Mutational analysis of a nanobody against glycine cleavage system H protein

The target was the lipoate-binding glycine cleavage system H protein from Levilactobacillus.

Target sequence: MIDRLETSADALWLTPQAPGIVRLGFADNGRELVGPVKHLTWQTQTGRVNLGDPFLMVEGTKETIVLRFPLAGRIKQINPDLVAHPEWLDTHNDARDWMVDLDDE

Starting nanobody, numbered sequentially along the chain: EVQLVESGGGLVQAGGSLRLFCAASGFTLSSYIMAWLRQAPGKRREWVALILRSGRTFYADSVKDRFTISRDNAKNTVSLQMNSLKPEDTAIYFCARTDRDTDQLWGQGTQVTVSS

Here is the predicted structure of the unmutated complex.
């Protein structure tokens, strides 16, 4: 089993998923910053994106942050269940805690 | 007959530098997300660096600003420049082509040993 690559400056982890596809999720330092996650709001759900474009606002008990894309690309899919289950970001369950699959075209 | 061959490992003193090379054959390296991974004794294999098809790079926090992944499309190679090496960088280093279910196209790896 291979650990995820965390980019603490972005509060994200990255994992290659398929040729050209990178999966993004919430890194531990982001989780520590916001505290238990209470509410999520998608800023961008489809289409092409640029480096730094916002994609998810994460409201926790301690802080609210806006996550931004660490690369340019095209959104392949988002995790459609996260808004209904924001507490999934408090876990390390691979089936639940991913956010976006991005094609780096 | 797709193949990746890592080279350039060795013994180096802490604070030193080393450059690893990965030669690809049987496929165009720039068409894939390429990676360096490492495995220290008794530990799980971990991502060290990624280079995307666009050329965008990402690094594990533990190596950021010390290691540089780069790609030479003309030679069909990926390299890892490792500076300011620490004993905790001691590991077998693997070059990998990333596919979803089997990011496992790698050779036997190249040993890097950093003495204190």
């Amino acid at each position: 089993m291979i650990d995820r690559l965390e980019t603490s400056a972005d509060a994200l982890w990255l994992t290659p998923q398929a040729p050209g596809i990178v999966r993004l999720g919430f890194a531990d330092n982001g989780r520590e910053l916001v505290g238990p996650v209470k509410h999520l709001t998608w800023q961008t759900q489809t289409g092409r994106v640029n480096l730094g474009d916002p994609f998810l606002m994460v409201e926790g008990t301690k802080e609210t942050i806006v996550l931004r894309f660490p690369l340019a690309g095209r959104i392949k899919q988002i995790n459609p269940d996260l808004v209904a289950h924001p507490e999934w970001l408090d876990t390390h369950n691979d089936a639940r805690d991913w956010m976006v699959d991005l094609d780096d075209e | 007959e797709v193949q990746l061959v890592e080279s350039g490992g060795g013994l180096v003193q802490a604070g030193g530098s080393l450059r690893l090379f990965c030669a690809a054959s049987g496929f165009t390296l720039s068409s894939y997300i390429m990676a360096w991974l490492r495995q220290a004794p008794g530990k799980r294999r971990e991502w060290v660096a990624l280079i995307l098809r666009s050329g965008r790079t990402f690094y594990a926090d533990s190596v950021k600003d010390r290691f540089t992944i780069s790609r030479d499309n003309a030679k069909n190679t990926v390299s890892l420049q490792m500076n300011s090496l620490k004993p905790e960088d001691t590991a077998i280093y693997f070059c990998a082509r990333t596919d979803r279910d089997t990011d496992q196209l790698w050779g036997q790896g190249t040993q890097v040993t950093v003495s204190s």

All structures and outcomes were computed rather than measured, so every statement about binding is a prediction drawn from a modeled interface.

1. The combination I33R, R56S and T102F was predicted to destabilize the complex severely. In the starting nanobody, Ile33 of CDR1 lay against target Gly20, Arg56 of CDR2 hydrogen-bonded to the backbone of Pro70 and leaned on Leu71, and Thr102 of CDR3 had no lasting contact. The variant could not be placed reliably on the target, and no single mutation could be blamed.

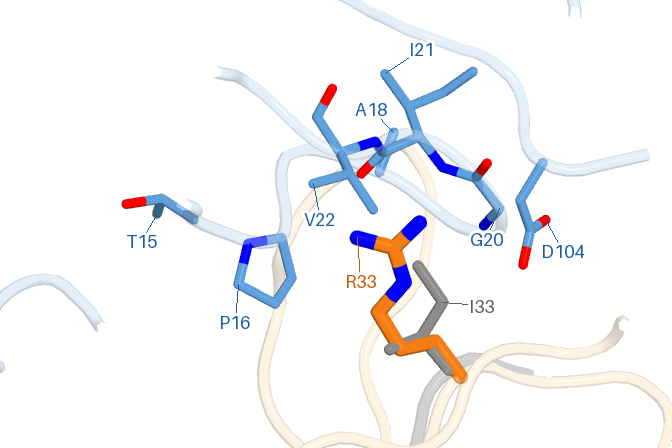
I33R overlaid on the earlier pose near target Pro16, Gly20 and Ile21, with the old side chain gray, the new one orange and target residues blue. The close-ups each come from a single predicted structure, whose polar contacts are dashed; only those that persist from model to model count as bonds in the text.

2. R53G alone was predicted to cause a large loss of stability. Arg53 of CDR2 had formed salt bridges with target Asp103 and Asp104, packed against Gly20 and Asp104, and hydrogen-bonded to Asp104 through its backbone. With glycine, no dependable pose emerged, suggesting that a long, positively charged side chain anchored the binder at the target's acidic C-terminal end.

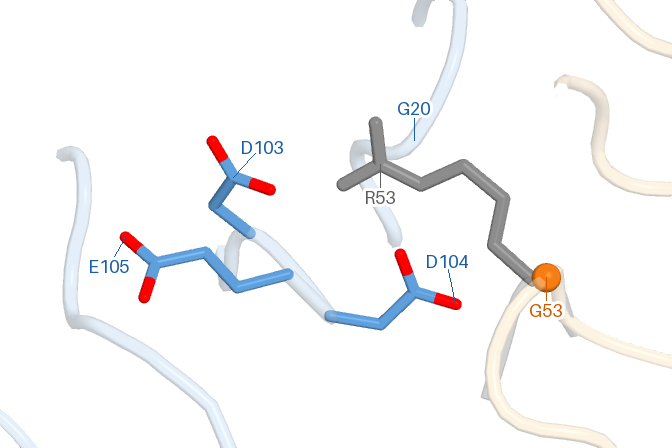
R53G overlaid on the earlier pose, with target Gly20, Asp103, Asp104 and Glu105.

3. Strong destabilization was also predicted for L50R. Leu50 of CDR2 had rested on target Leu5 and Pro16, and the arginine variant had no well-defined binding mode. Those nonpolar neighbors offered nothing to pair with a charge, which probably made arginine costly to bury.

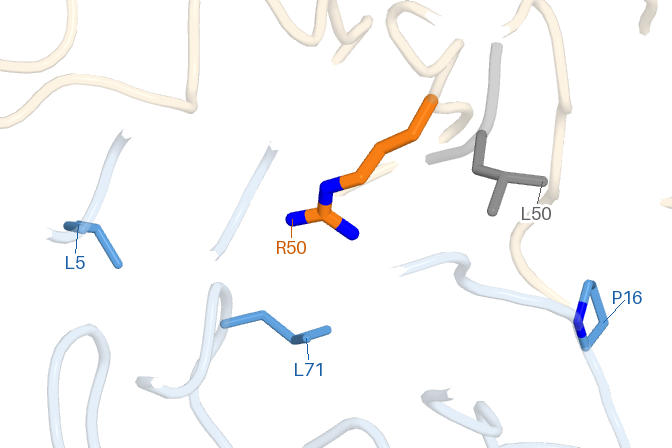
L50R beside target Leu5, Pro16 and Leu71.

4. L52I, in CDR2, was predicted to destabilize the complex. Isoleucine met target Leu71 and Asp104 just as leucine had, and binder Arg56 gained a contact with target Leu51. The contacts therefore did not explain the loss, although branching closer to the backbone may have fitted this site less well.

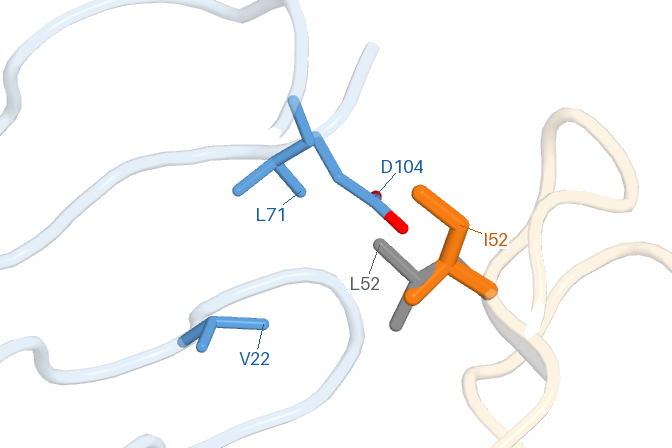
L52I among target Val22, Leu71 and Asp104.

5. Together, L52Y, R53K and T98K were predicted to leave the complex far less stable. They replaced the leucine beside target Leu71, the arginine paired with target Asp103 and Asp104, and a CDR3 threonine lying on target Pro16. No credible pose remained. Keeping a positive charge at position 53 was not enough in this combination, but lysine itself was not tested separately.

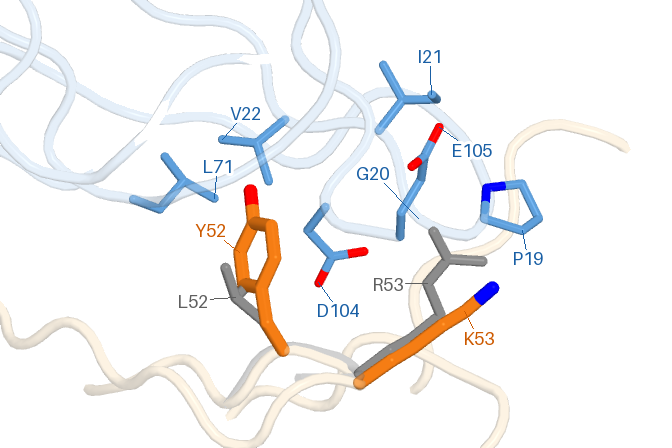
R53K and L52Y overlaid on the earlier pose, near target Gly20, Val22, Leu71 and Asp104.

6. The CDR3 mutation D103W lowered the predicted stability. The binder's Asp103 had made no persistent contact, whereas tryptophan reached target Ile2 and Pro16, and binder Asp101 gained a backbone hydrogen bond with Gln17. However, binder Leu50 lost target Leu5 and binder Arg100 lost Ala18. The bulky ring may have won its contacts by disturbing more useful packing nearby.

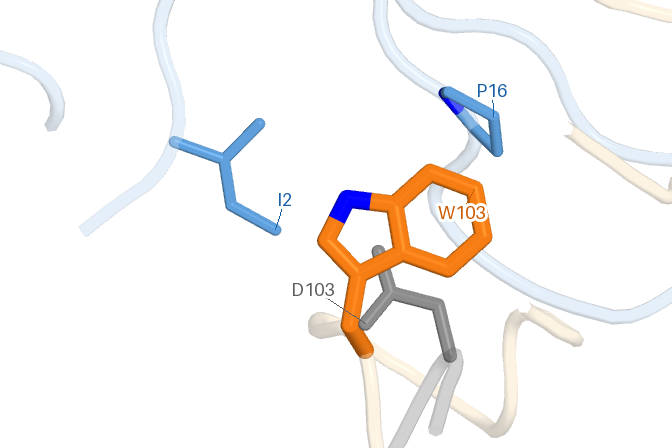
D103W next to target Ile2 and Pro16.

7. A variant carrying Y32N, I33D and S54Y was predicted to destabilize the complex greatly. In CDR1, Tyr32 and Ile33 had covered target Pro19 and Gly20, while Ser54 of CDR2 only grazed Asp104. The variant's placement was uncertain. Smaller, polar residues may have suited the Pro19 loop poorly, though crowding by the new tyrosine was also possible.

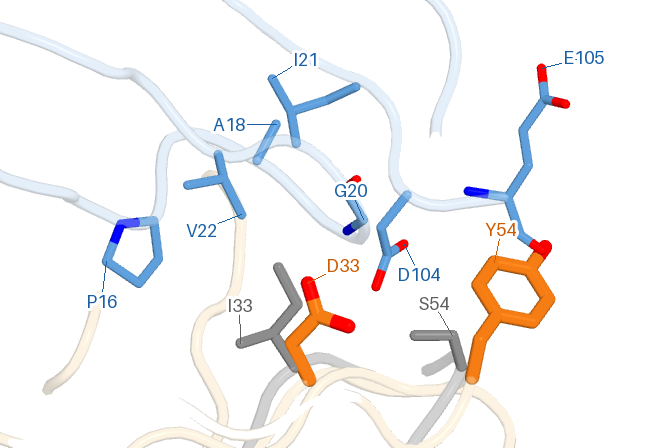
I33D and S54Y overlaid on the earlier pose, near target Pro16, Gly20, Asp104 and Glu105.

8. R56S on its own left the predicted stability essentially unchanged. Serine gave up both the hydrogen bond to target Pro70 and the packing on Leu71, so these contacts appeared dispensable. By inference, the loss in variant 1 owed more to I33R, T102F or both. The starting design remained the current lead.

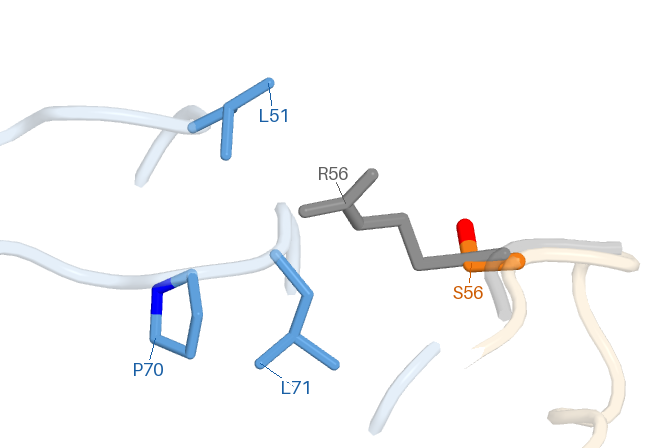
R56S near target Leu51, Pro70 and Leu71.

9. Pairing S54T with D103K produced a steep predicted fall in stability. Binder Ser54 had only brushed target Asp104, and binder Asp103 had no steady partner, yet the variant could not be positioned with confidence. The original contacts offered no explanation, and the added branch at position 54 could not be separated from the charge reversal at 103.

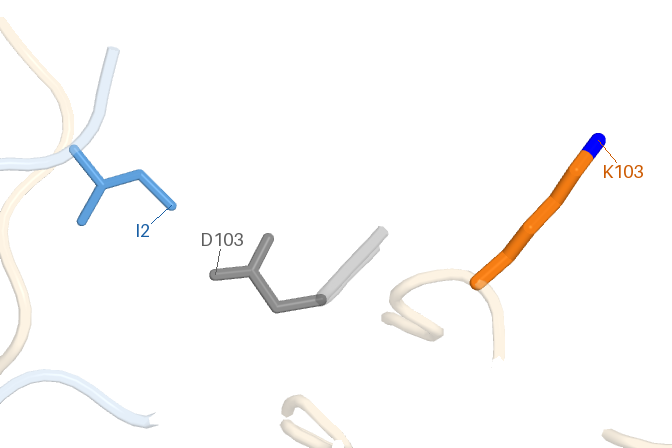
D103K overlaid on the earlier pose, with target Ile2.

10. L52F, R56N and R100D were jointly predicted to stabilize the complex. Phe52 retained target Leu71 and Asp104 and also reached Val22, while binder Arg53 added packing and a salt bridge with Glu105. Asn56 lost the bond to target Pro70 and scarcely met Leu71, and Asp100 exchanged packing on Ala18 for a glancing contact with Gln17. The aromatic ring plausibly filled the nonpolar site more completely, but no mutation was isolated. All three were carried forward in what became the current lead.

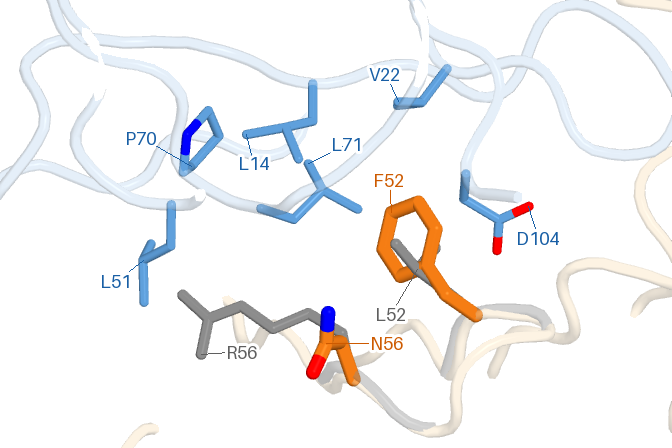
L52F and R56N with target Leu14, Val22, Pro70, Leu71 and Asp104.

11. Introducing R53N and T98L into the current lead was predicted to destabilize the complex sharply. Asn53 kept the backbone hydrogen bond to target Asp104 but lost the arginine's packing and its salt bridges with Asp103, Asp104 and Glu105. Leu98 lay on target Pro16 as threonine had. Binder Phe58 shifted from Leu71 toward Leu5 and Thr7, and binder Asp61 also met Thr7. Given variant 2, removal of the arginine was the likelier cause.

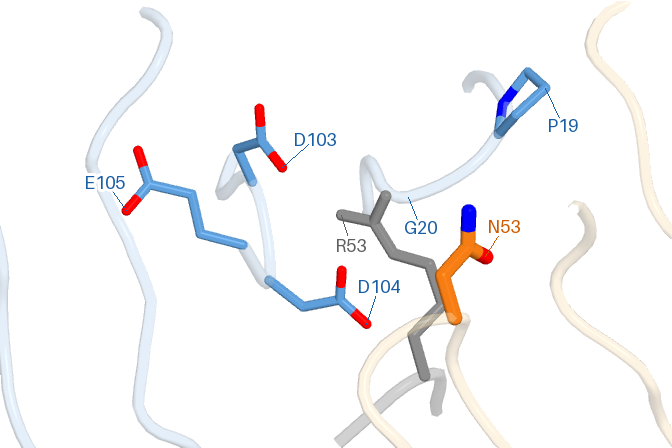
R53N facing target Gly20, Asp103, Asp104 and Glu105.

12. For R53P, S54D and D99S, the prediction was a much less stable complex. The arginine's salt bridges were no longer possible, and both Ser54, beside target Asp104, and Asp99, beside Gln17 to Pro19, had been only marginal contacts. No trustworthy pose was obtained. Trading a positive charge for a negative one in this part of CDR2 may have repelled the target's acidic end, and proline may have strained the loop.

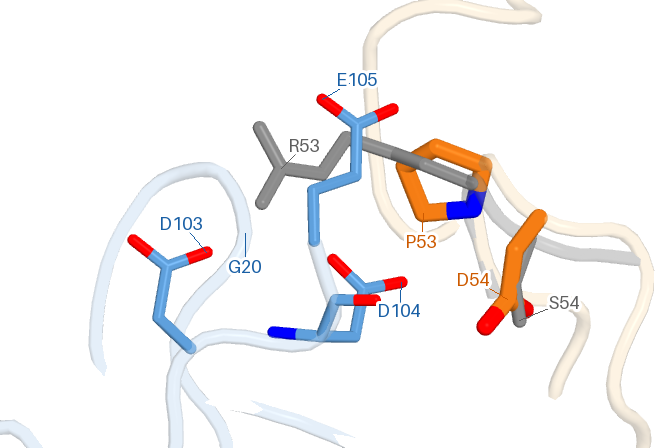
R53P and S54D overlaid on the earlier pose, with target Gly20, Asp103, Asp104 and Glu105.

13. The CDR3 pair T98S and D101G was predicted to stabilize the complex. Whereas Thr98 had packed on target Pro16, Ser98 hydrogen-bonded to the backbone of Ala18. Asp101 had skimmed Pro16 and Gln17, and Gly101 skimmed only Gln17. Framework Trp47 lost its hydrogen bond to the backbone of target Asp3. Smaller residues may have let CDR3 settle more comfortably against the target, although their contributions were not separated. Both were retained in the current lead.

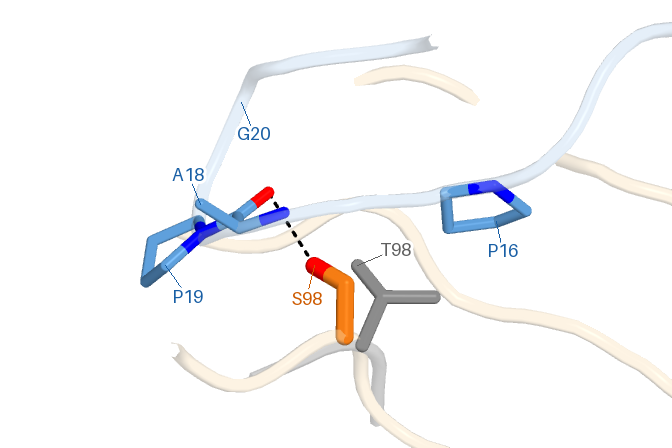
T98S beside target Pro16, Ala18, Pro19 and Gly20.

14. With T102G, the predicted stability rose. Thr102 had lacked a consistent contact, but Gly102 formed a backbone-to-backbone hydrogen bond with target Gln17. Binder Ile33 gained a similar bond with Pro19, while Ser98 lost its bond to Ala18. Glycine's small size and conformational freedom probably allowed the two main chains to approach each other. This variant became the current lead.

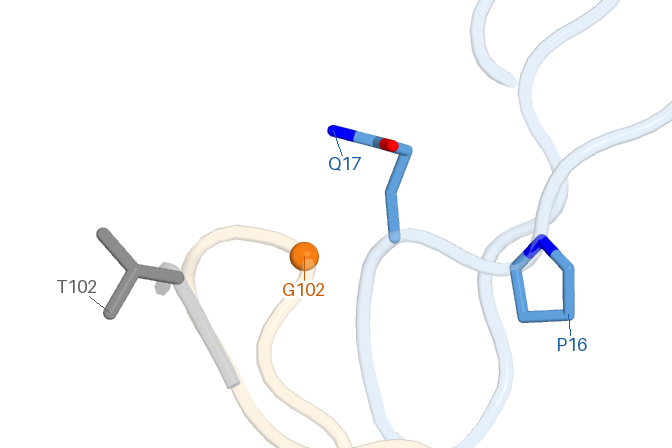
T102G with target Pro16 and Gln17, the old binder overlaid on the new pose.

15. L50I made no appreciable difference to the predicted stability and was not kept. Isoleucine preserved the packing on target Leu5 and Pro16, binder Ile33 added packing on Pro19, and Trp47 recovered its bond to target Asp3. Read alongside variant 3, this suggested that position 50 needed nonpolar character more than leucine's exact shape.

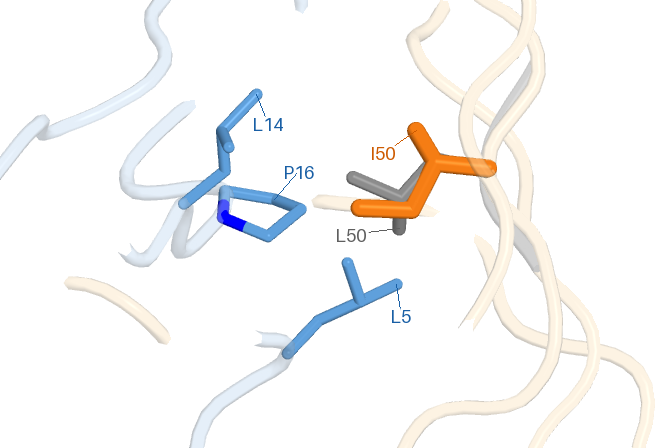
L50I with target Leu5, Leu14 and Pro16.

16. G101Q was predicted neither to stabilize nor to destabilize the complex noticeably. In the current lead, Gly101 shared a backbone hydrogen bond with target Gln17, which glutamine reduced to a light touch. Binder Ile33 lost its packing on Pro16 and its bond to Pro19, while Ser98 came to rest on Ala18. These shifts apparently mattered little overall, implying that glycine was not essential here. The mutation was not adopted.

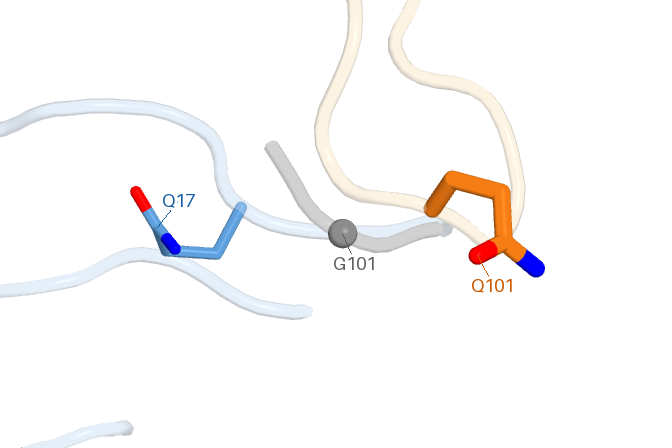
G101Q next to target Gln17.

17. After F58S, the predicted stability was about the same. Phe58 of CDR2 had packed on target Leu14, Pro70 and Leu71, whereas serine made only faint contact with Leu5 and Leu14. Framework Asp61 gained a backbone hydrogen bond with target Glu6 and packing on Thr7 and Ser8, which may have offset the missing ring. The current lead kept its phenylalanine.

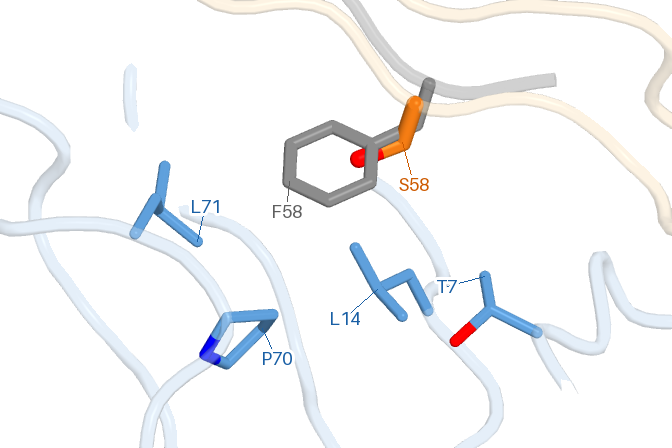
F58S near target Thr7, Leu14, Pro70 and Leu71.

The best design overall was variant 14, which carried L52F, R56N, T98S, R100D, D101G and T102G. Its modeled interface was a confident one, and its complex was predicted to be far more stable than that of the starting nanobody.

Final sequence: EVQLVESGGGLVQAGGSLRLFCAASGFTLSSYIMAWLRQAPGKRREWVALIFRSGNTFYADSVKDRFTISRDNAKNTVSLQMNSLKPEDTAIYFCARSDDGGDQLWGQGTQVTVSS

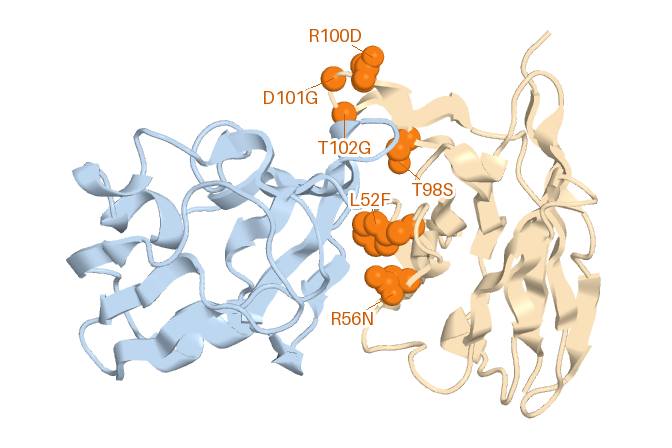
The whole final complex, with the target pale blue, the binder pale orange and the side chains that differ from the start as orange spheres.

The predictions favored, above all, arginine at binder position 53, facing target Asp103 and Asp104. Every variant that replaced it fared much worse, although only glycine was tested alone. They also favored leucine or isoleucine at position 50, over target Leu5 and Pro16, and glycine at 102, where the main chain bonded to Gln17. Phenylalanine at 52, against target Val22, Leu71 and Asp104, and serine at 98 were supported only as parts of combinations. Positions 56, 58 and 101 each tolerated a substantial substitution.

The rest of the modeled interface came from Tyr32 and Ile33 on the target's Pro19 loop and from the framework. Binder Leu37, Trp47 and Trp106 packed on target Ile2, Arg44 paired with Asp3, Arg45 bonded to the backbone of Asp3, and Asp61 bonded to Ser8. These framework residues were never varied, so their importance was untested.

The predictions argued against losing Arg53, placing arginine on the nonpolar patch beneath position 50, and using isoleucine at 52 or tryptophan at binder position 103. Less certainly, they disfavored charged residues at 33 and replacements for Ser54, which appeared only in combinations. Overall, they favored a binder that met the target's acidic end with arginine, covered its nonpolar patches with well-fitting hydrophobic side chains, and kept CDR3 slim enough to pair with the backbone at Gln17.